The starting design is an 84-residue helical minibinder that lays its third helix across the target, with support from the following loop and the second and fourth helices. The target is a DNA-deoxyinosine glycosylase from Gammaproteobacteria. All structures and binding outcomes here are computed, with no affinity measurements behind them.

Target sequence: MSDTSFCQGFEPICAENPTWMVLGTMPSVVSLKEAFYYAHPRNAFWPIMHHLTNCPVDSIEDKVNLVKQAKLVLWDVLDHCQRQGSLDSDIKTPQANDFEWLFRQYPQIRTVVFNGQKAAQLFQRHVIKKQHLPEDLELIVLPSTSPANAALKFADKQLFWQEKLSGLV

Starting binder sequence: QIDVDGLAKGFNDLVKDYSLSEEELEREGRKAIKKNGVTDEEIAEFFIEALEELFYNGPKISISEEQFKDLFREYLADYAKANQ

Computed backbone of the complex, before any changes:
Amino acid sequence: MSDTSFCQGFEPICAENPTWMVLGTMPSVVSLKEAFYYAHPRNAFWPIMHHLTNCPVDSIEDKVNLVKQAKLVLWDVLDHCQRQGSLDSDIKTPQANDFEWLFRQYPQIRTVVFNGQKAAQLFQRHVIKKQHLPEDLELIVLPSTSPANAALKFADKQLFWQEKLSGLV
Amino acid sequence: QIDVDGLAKGFNDLVKDYSLSEEELEREGRKAIKKNGVTDEEIAEFFIEALEELFYNGPKISISEEQFKDLFREYLADYAKANQ
């Protein structure tokens, strides 16, 4: 097996005039294999978004269309994974995506939703402390949709997401 | 074979130890994974994610040792099925 972990996250999926953004930490192993966001069959993200929008989620094209119709940017906090066996100190440190660039492209984004607490904490440490962001962003942390989040069943995840997102969709 | 009971016990102890840093949590989690027979990196990454999700949610949301066991068994069954 390769000793190098996966090094690169996905490009963002962007609506034309997005008003909000959802951030995870970085793609899961399954998402990297399927080359698309939240691809694990048990991940609650796409079923929840279907309930919120009534948009289909059966294909990658459906999911991209959902993101565009919801005026959403879908991305992750981290761009970079660590190299194994290399001792460059910057390579061992998680590296965030360029959010200064993103907010310049889409200045109408006012709300950032974190898919899980880890994404929010990484954003604080690697983005807010290091990049110049708009001052009036609303930051919302929601329970992770990952099947690894054993604390909540699907219905509980859906209730938390619906409660916070009904005004954004 | 993977010792799900030992792993669940180890993870339950780790999520309650709020003195751990993020790096210490991952290191101790990977020790527990290896000790309990997990050698597949994809499986290891899922279990580390499960540990981290609960640790970050700590006092607000907790699960029992039995819920860890159920999560691990369900995931392993799904993983085995997907890799037939």

Much of the contact is with a target loop running from Ser144 to Leu152. Around it, binder glutamates and an aspartate form salt bridges with the target's Lys33, Arg42, Lys118 and Arg125. Each variant is built on the best design so far and compared with it, and mutations always refer to the binder.

What does F46N do in helix 3, where Phe46 rests against the target's Pro147 and Ala148? It is predicted to weaken binding greatly, and the variant cannot be placed reliably on the target. A small polar amide is probably a poor substitute for a ring covering two nonpolar residues.

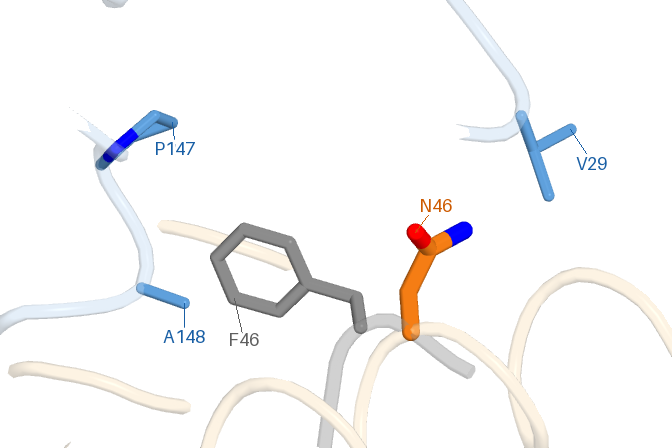
F46N is overlaid on the earlier pose near Val29, Pro147 and Ala148, with the old side chain gray, the new one orange and target residues blue. Only one of the repeated predictions is pictured each time, with dashes for its possible hydrogen bonds; the description keeps to bonds found in a majority of the models.

How do N57S and I61M fare, given that Asn57 in helix 3 only grazes the target's Gln117 and Asn149, while Ile61 in the loop touches its Leu152? Predicted affinity is much higher, and both mutations are carried forward. Ser57 makes no lasting contact, Met61 reaches the target's Ala151 as well as Leu152, and binder Tyr56 gains contact with Gln117. Flexible methionine may fit this nonpolar patch better, though neither mutation is tested alone.

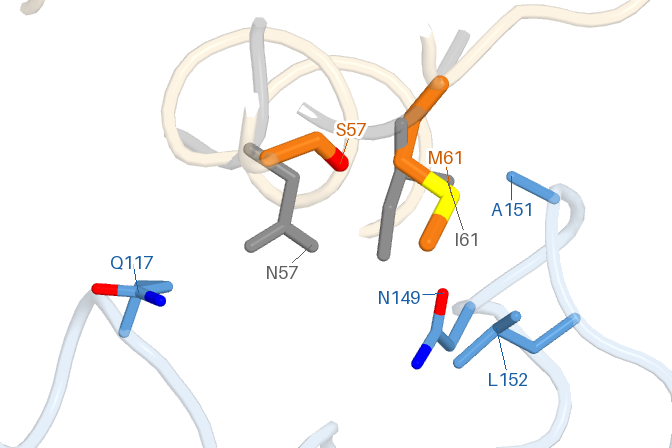
I61M and N57S are shown with target residues Gln117, Asn149, Ala151 and Leu152.

What follows from E22H, A50S and E53Y? Glu22 in helix 2 pairs with the target's Arg125; in helix 3, Ala50 meets its Ala148, and Glu53 hydrogen-bonds to its Ser144 and touches Asn149. The variant scores far below the best design so far, and its position is uncertain. Losing two carboxylates or making a close contact polar could each be responsible.

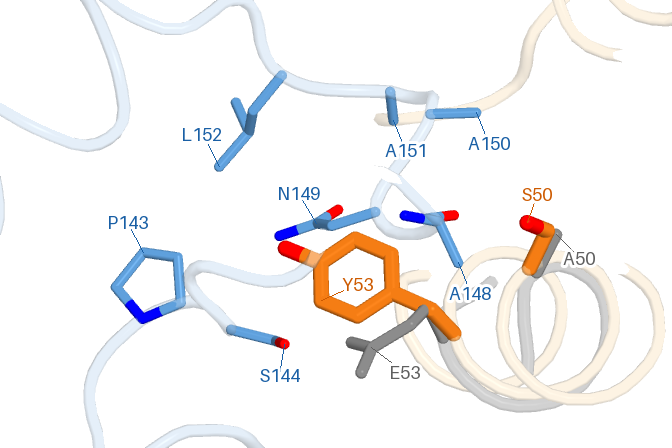
E53Y and A50S are overlaid on the earlier pose near the target's Ser144, Ala148 and Asn149.

Ala50 adjoins the target's Ala148, Tyr56 spans its Gln117, Lys118 and Gln121, and Tyr75 in helix 4 brushes its His40, so what do A50V, Y56L and Y75N bring? Together they are predicted to be very harmful. Val50 still meets Ala148 and Asn75 hydrogen-bonds to the target's Arg42, but Leu56 keeps only Lys118. The binder shifts, losing hydrogen bonds from its Glu45 and Glu53. Leucine's narrower coverage or valine's extra bulk may be the cause.

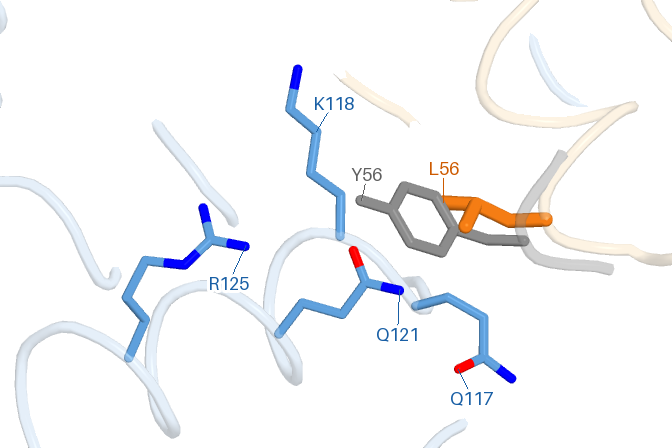
Y56L is shown with the target's Gln117, Lys118, Gln121 and Arg125.

What happens with E42S, E45M and M61G? In helix 3, Glu42 touches the target's Val29 and Val30 and pairs with its Lys33, while Glu45 meets its Ser28 and hydrogen-bonds to the Val29 backbone. Met61 covers its Ala151 and Leu152. Predicted affinity is far lower, and no dependable complex emerges. Removing polar anchors and the loop's methionine at once probably costs too much.

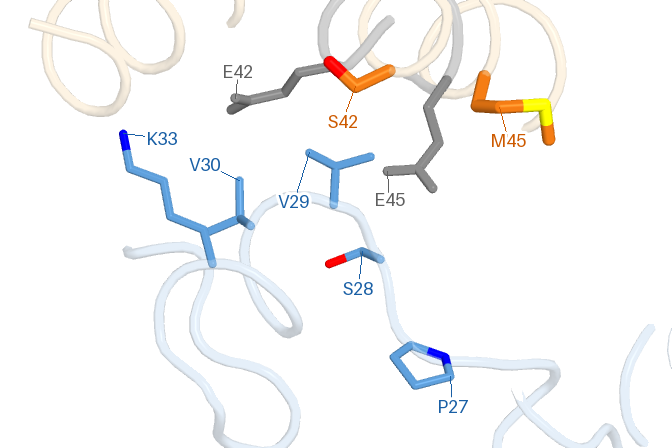
E45M and E42S are shown with the target's Ser28, Val29, Val30 and Lys33.

Does I33L matter, when Ile33 in helix 2 has no lasting contact with the target? It is predicted to be harmless but no real help, so it is not kept. Leu33 also stays clear, although binder Glu22 gains a salt bridge to the target's Lys118. Exchanging similar side chains away from the interface plausibly changes little.

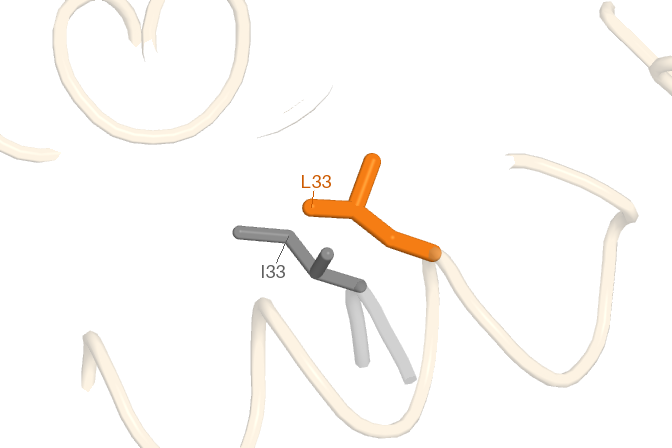
I33L is shown with no target residue near enough to draw.

What about E45L, L71F and Y75W? Glu45 contacts the target's Ser28 and Val29, Leu71 in helix 4 lies against its Ala150, and Tyr75 skims its His40. The variant scores below the best design so far. Phe71 adds the target's Ala148, but Leu45 loses the backbone hydrogen bond and Trp75 only grazes Arg42. The binder moves, gaining the Glu22 bridge to target Lys118 while losing the Glu42 bridge to target Lys33 and some packing. The added bulk apparently fails to repay these losses.

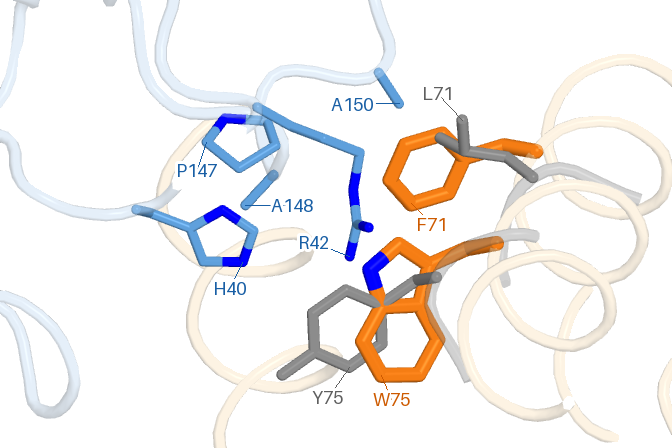
L71F and Y75W are shown with the target's His40, Arg42, Ala148 and Ala150.

How does helix 3 respond to E49S and A50W, where Glu49 hydrogen-bonds to the target's Ser146 and both old residues touch its Ala148? The pair is predicted to weaken binding sharply, leaving no trustworthy placement. Serine may be too short for that hydrogen bond, and tryptophan too large for alanine's space.

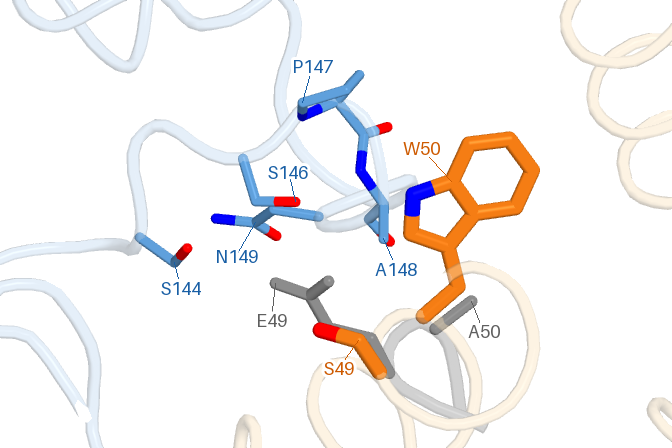
E49S and A50W are overlaid on the earlier pose beside the target's Ser146, Pro147 and Ala148.

What comes of A32I and I33Q in helix 2 with D70E in helix 4, all at positions without steady target contact? Predicted affinity is lower. The new residues also stay off the target, and binder Glu41 gains contact with the target's Val29. The contacts do not explain the decline.

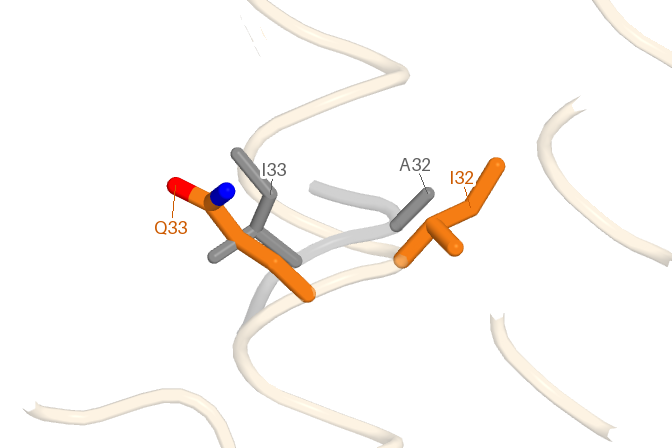
A32I and I33Q are shown, with no target residue within drawing range.

What if A32I comes with S57N and I63V? Ala32 and Ser57 make no lasting target contact, and Ile63 in the loop touches the target's Ala150. This combination is predicted to strengthen binding and becomes the best design so far. Ile32 stays off the target, the restored Asn57 hydrogen-bonds to its Asn149, and Val63 meets both its Ala150 and Ala151. As the binder shifts, Glu22 trades the target's Arg125 for Lys118 and Glu53 gains its Ala148, while contacts with its Ser28 and Val30 lapse. A closer fit to the target loop may explain the gain, but no single mutation can be credited.

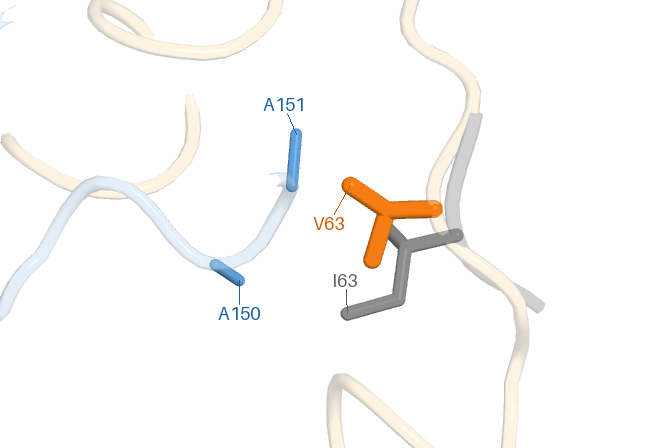
I63V is shown with the target's Ala150 and Ala151.

Where do E42D, A50L and M61F lead, with the old residues now touching the target's Val29, Ala148 and Leu152, respectively? The variant scores far below the best design so far and has no convincing binding position. Leucine and phenylalanine may crowd the target loop, while aspartate shortens the reach of position 42.

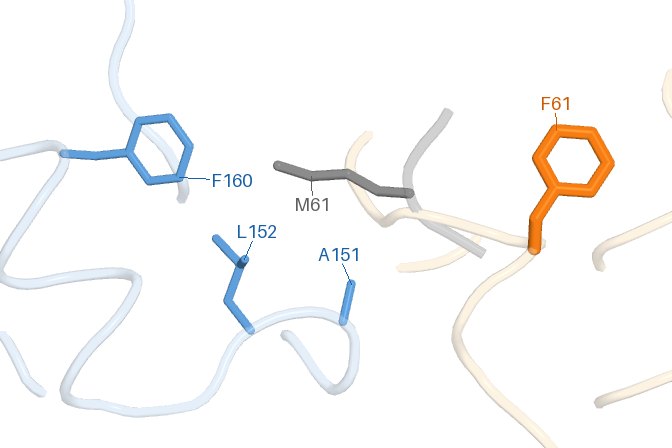
M61F is overlaid on the earlier pose near the target's Ala151, Leu152 and Phe160.

What is the effect of Y56K, Q67K and L71M? Tyr56 covers the target's Gln117, Lys118 and Gln121; in helix 4, Gln67 brushes its Ala150 and Ala151, and Leu71 sits against Ala150. The set is predicted to be severely harmful, and the binder's placement becomes doubtful. One possible reason is that Lys56 replaces a broad ring with a positive charge beside the target's Lys118.

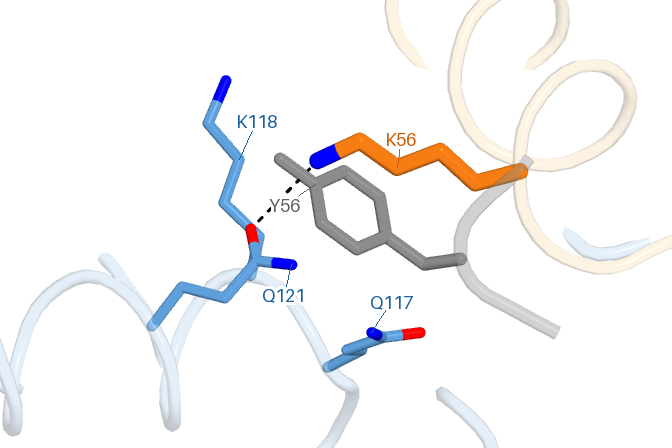
Y56K is shown with the target's Gln117, Lys118 and Gln121.

Glu49 hydrogen-bonds to the target's Ser146, and Glu74 in helix 4 forms a salt bridge with its Arg42, so how do E49Y and E74D fare? Predicted affinity is much lower, with no reliable arrangement of the two proteins. Tyrosine may not fit glutamate's place, and aspartate keeps the charge but may fall short of the arginine.

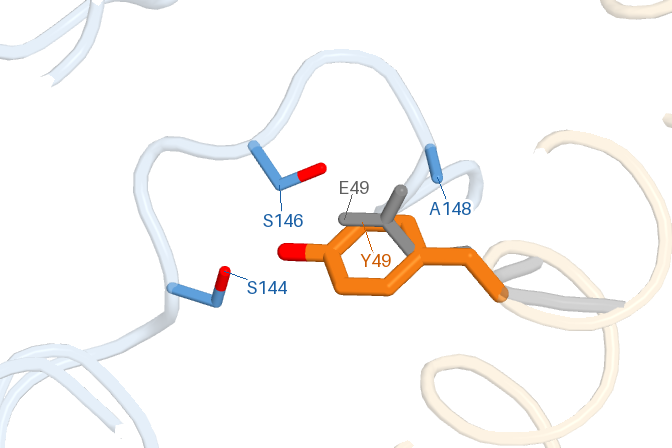
E49Y is overlaid on the earlier pose beside the target's Ser144, Ser146 and Ala148.

What does F46V do to the spot where Phe46 covers the target's Pro147 and Ala148? It is predicted to weaken binding drastically, and the model cannot settle on a complex. Since nonpolar valine and polar asparagine both lose as lone mutations, the ring's size and shape probably matter beyond its being hydrophobic.

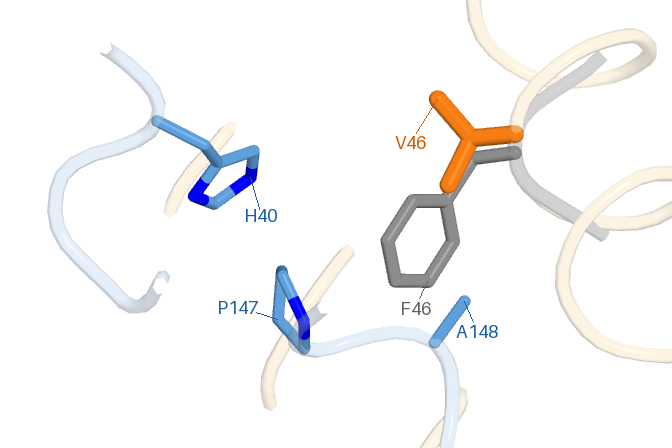
F46V is overlaid on the earlier pose near the target's His40, Pro147 and Ala148.

How do E53W and L71F turn out, given that Glu53 hydrogen-bonds to the target's Ser144 and touches its Ala148 and Asn149, while Leu71 meets its Ala150? The variant scores far below the best design so far, with an uncertain position. Like the earlier tyrosine, tryptophan at 53 removes a carboxylate and may crowd the target loop, though Phe71 could contribute too.

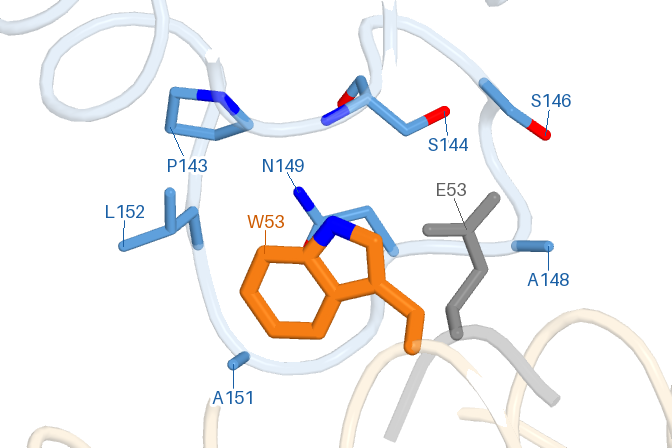
E53W is shown with the target's Ser144, Ser146, Ala148 and Asn149.

What results from A50W, E52L and E74M, where Ala50 faces the target's Ala148, Glu52 in helix 3 pairs with its Lys118, and Glu74 pairs with its Arg42? Predicted affinity is far lower, and no credible placement remains. Two salt bridges become impossible and a large ring enters a small space, any of which might explain it.

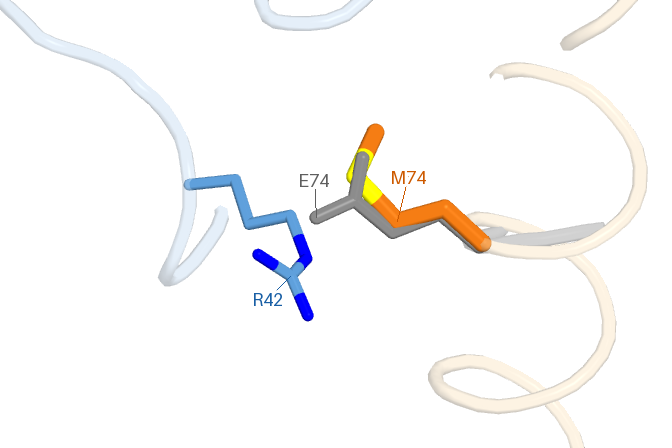
E74M is overlaid on the earlier pose next to the target's Arg42.

What does S62P do in the binder's loop, where Ser62 only skims the target's Ala151? It is predicted to be helpful and is kept. Pro62 touches Ala151 just as lightly, so its own contacts do not explain the gain. Proline restricts the backbone and may hold the neighboring Met61 and Val63 in a favorable shape.

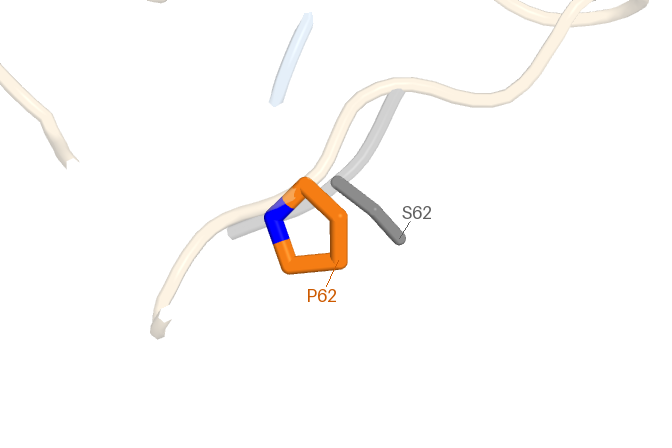
S62P is shown with no target residue close enough to draw.

That variant is the best design overall, differing from the start by A32I, I61M, S62P and I63V. Its predicted affinity is far higher than the starting design's, and its interface is modelled with confidence.

Final binder sequence: QIDVDGLAKGFNDLVKDYSLSEEELEREGRKIIKKNGVTDEEIAEFFIEALEELFYNGPKMPVSEEQFKDLFREYLADYAKANQ

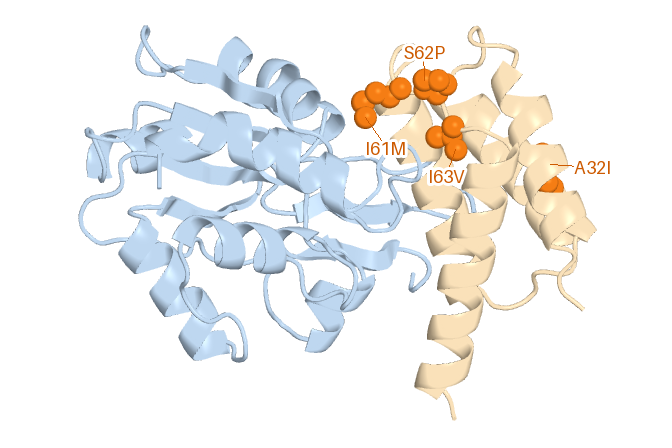
The final complex is shown with the target pale blue, the binder pale orange and side chains that differ from the start as orange spheres.

For this target, the predictions favor a close fit around the loop from Ser144 to Leu152. The clearest preference is for a large ring at binder position 46, where phenylalanine covers the target's Pro147 and Ala148. Binder Glu49, Glu53 and Asn57 supply hydrogen bonds to the target's Ser146, Ser144 and Asn149, respectively, and Gln67 bonds to its Ala150 backbone. Medium-sized nonpolar side chains at binder positions 61, 63 and 71 suit the target's Ala150 to Leu152, with proline favored at 62.

Around this center, the predictions favor a broad ring at binder position 56, over the target's Gln117, Lys118 and Gln121, and acids facing its positive charges: Glu22 to Lys118, Glu42 to Lys33, and Glu74 and Asp78 to Arg42. Not every acid is ideally placed, since binder Glu45 ends up near the target's like-charged Asp88.

The predictions most directly argue against shrinking Phe46. They also discourage enlarging Ala50, putting aromatic rings at 49 or 53, replacing Tyr56, and shortening or neutralizing the salt-bridging glutamates, though those warnings all come from variants with several mutations.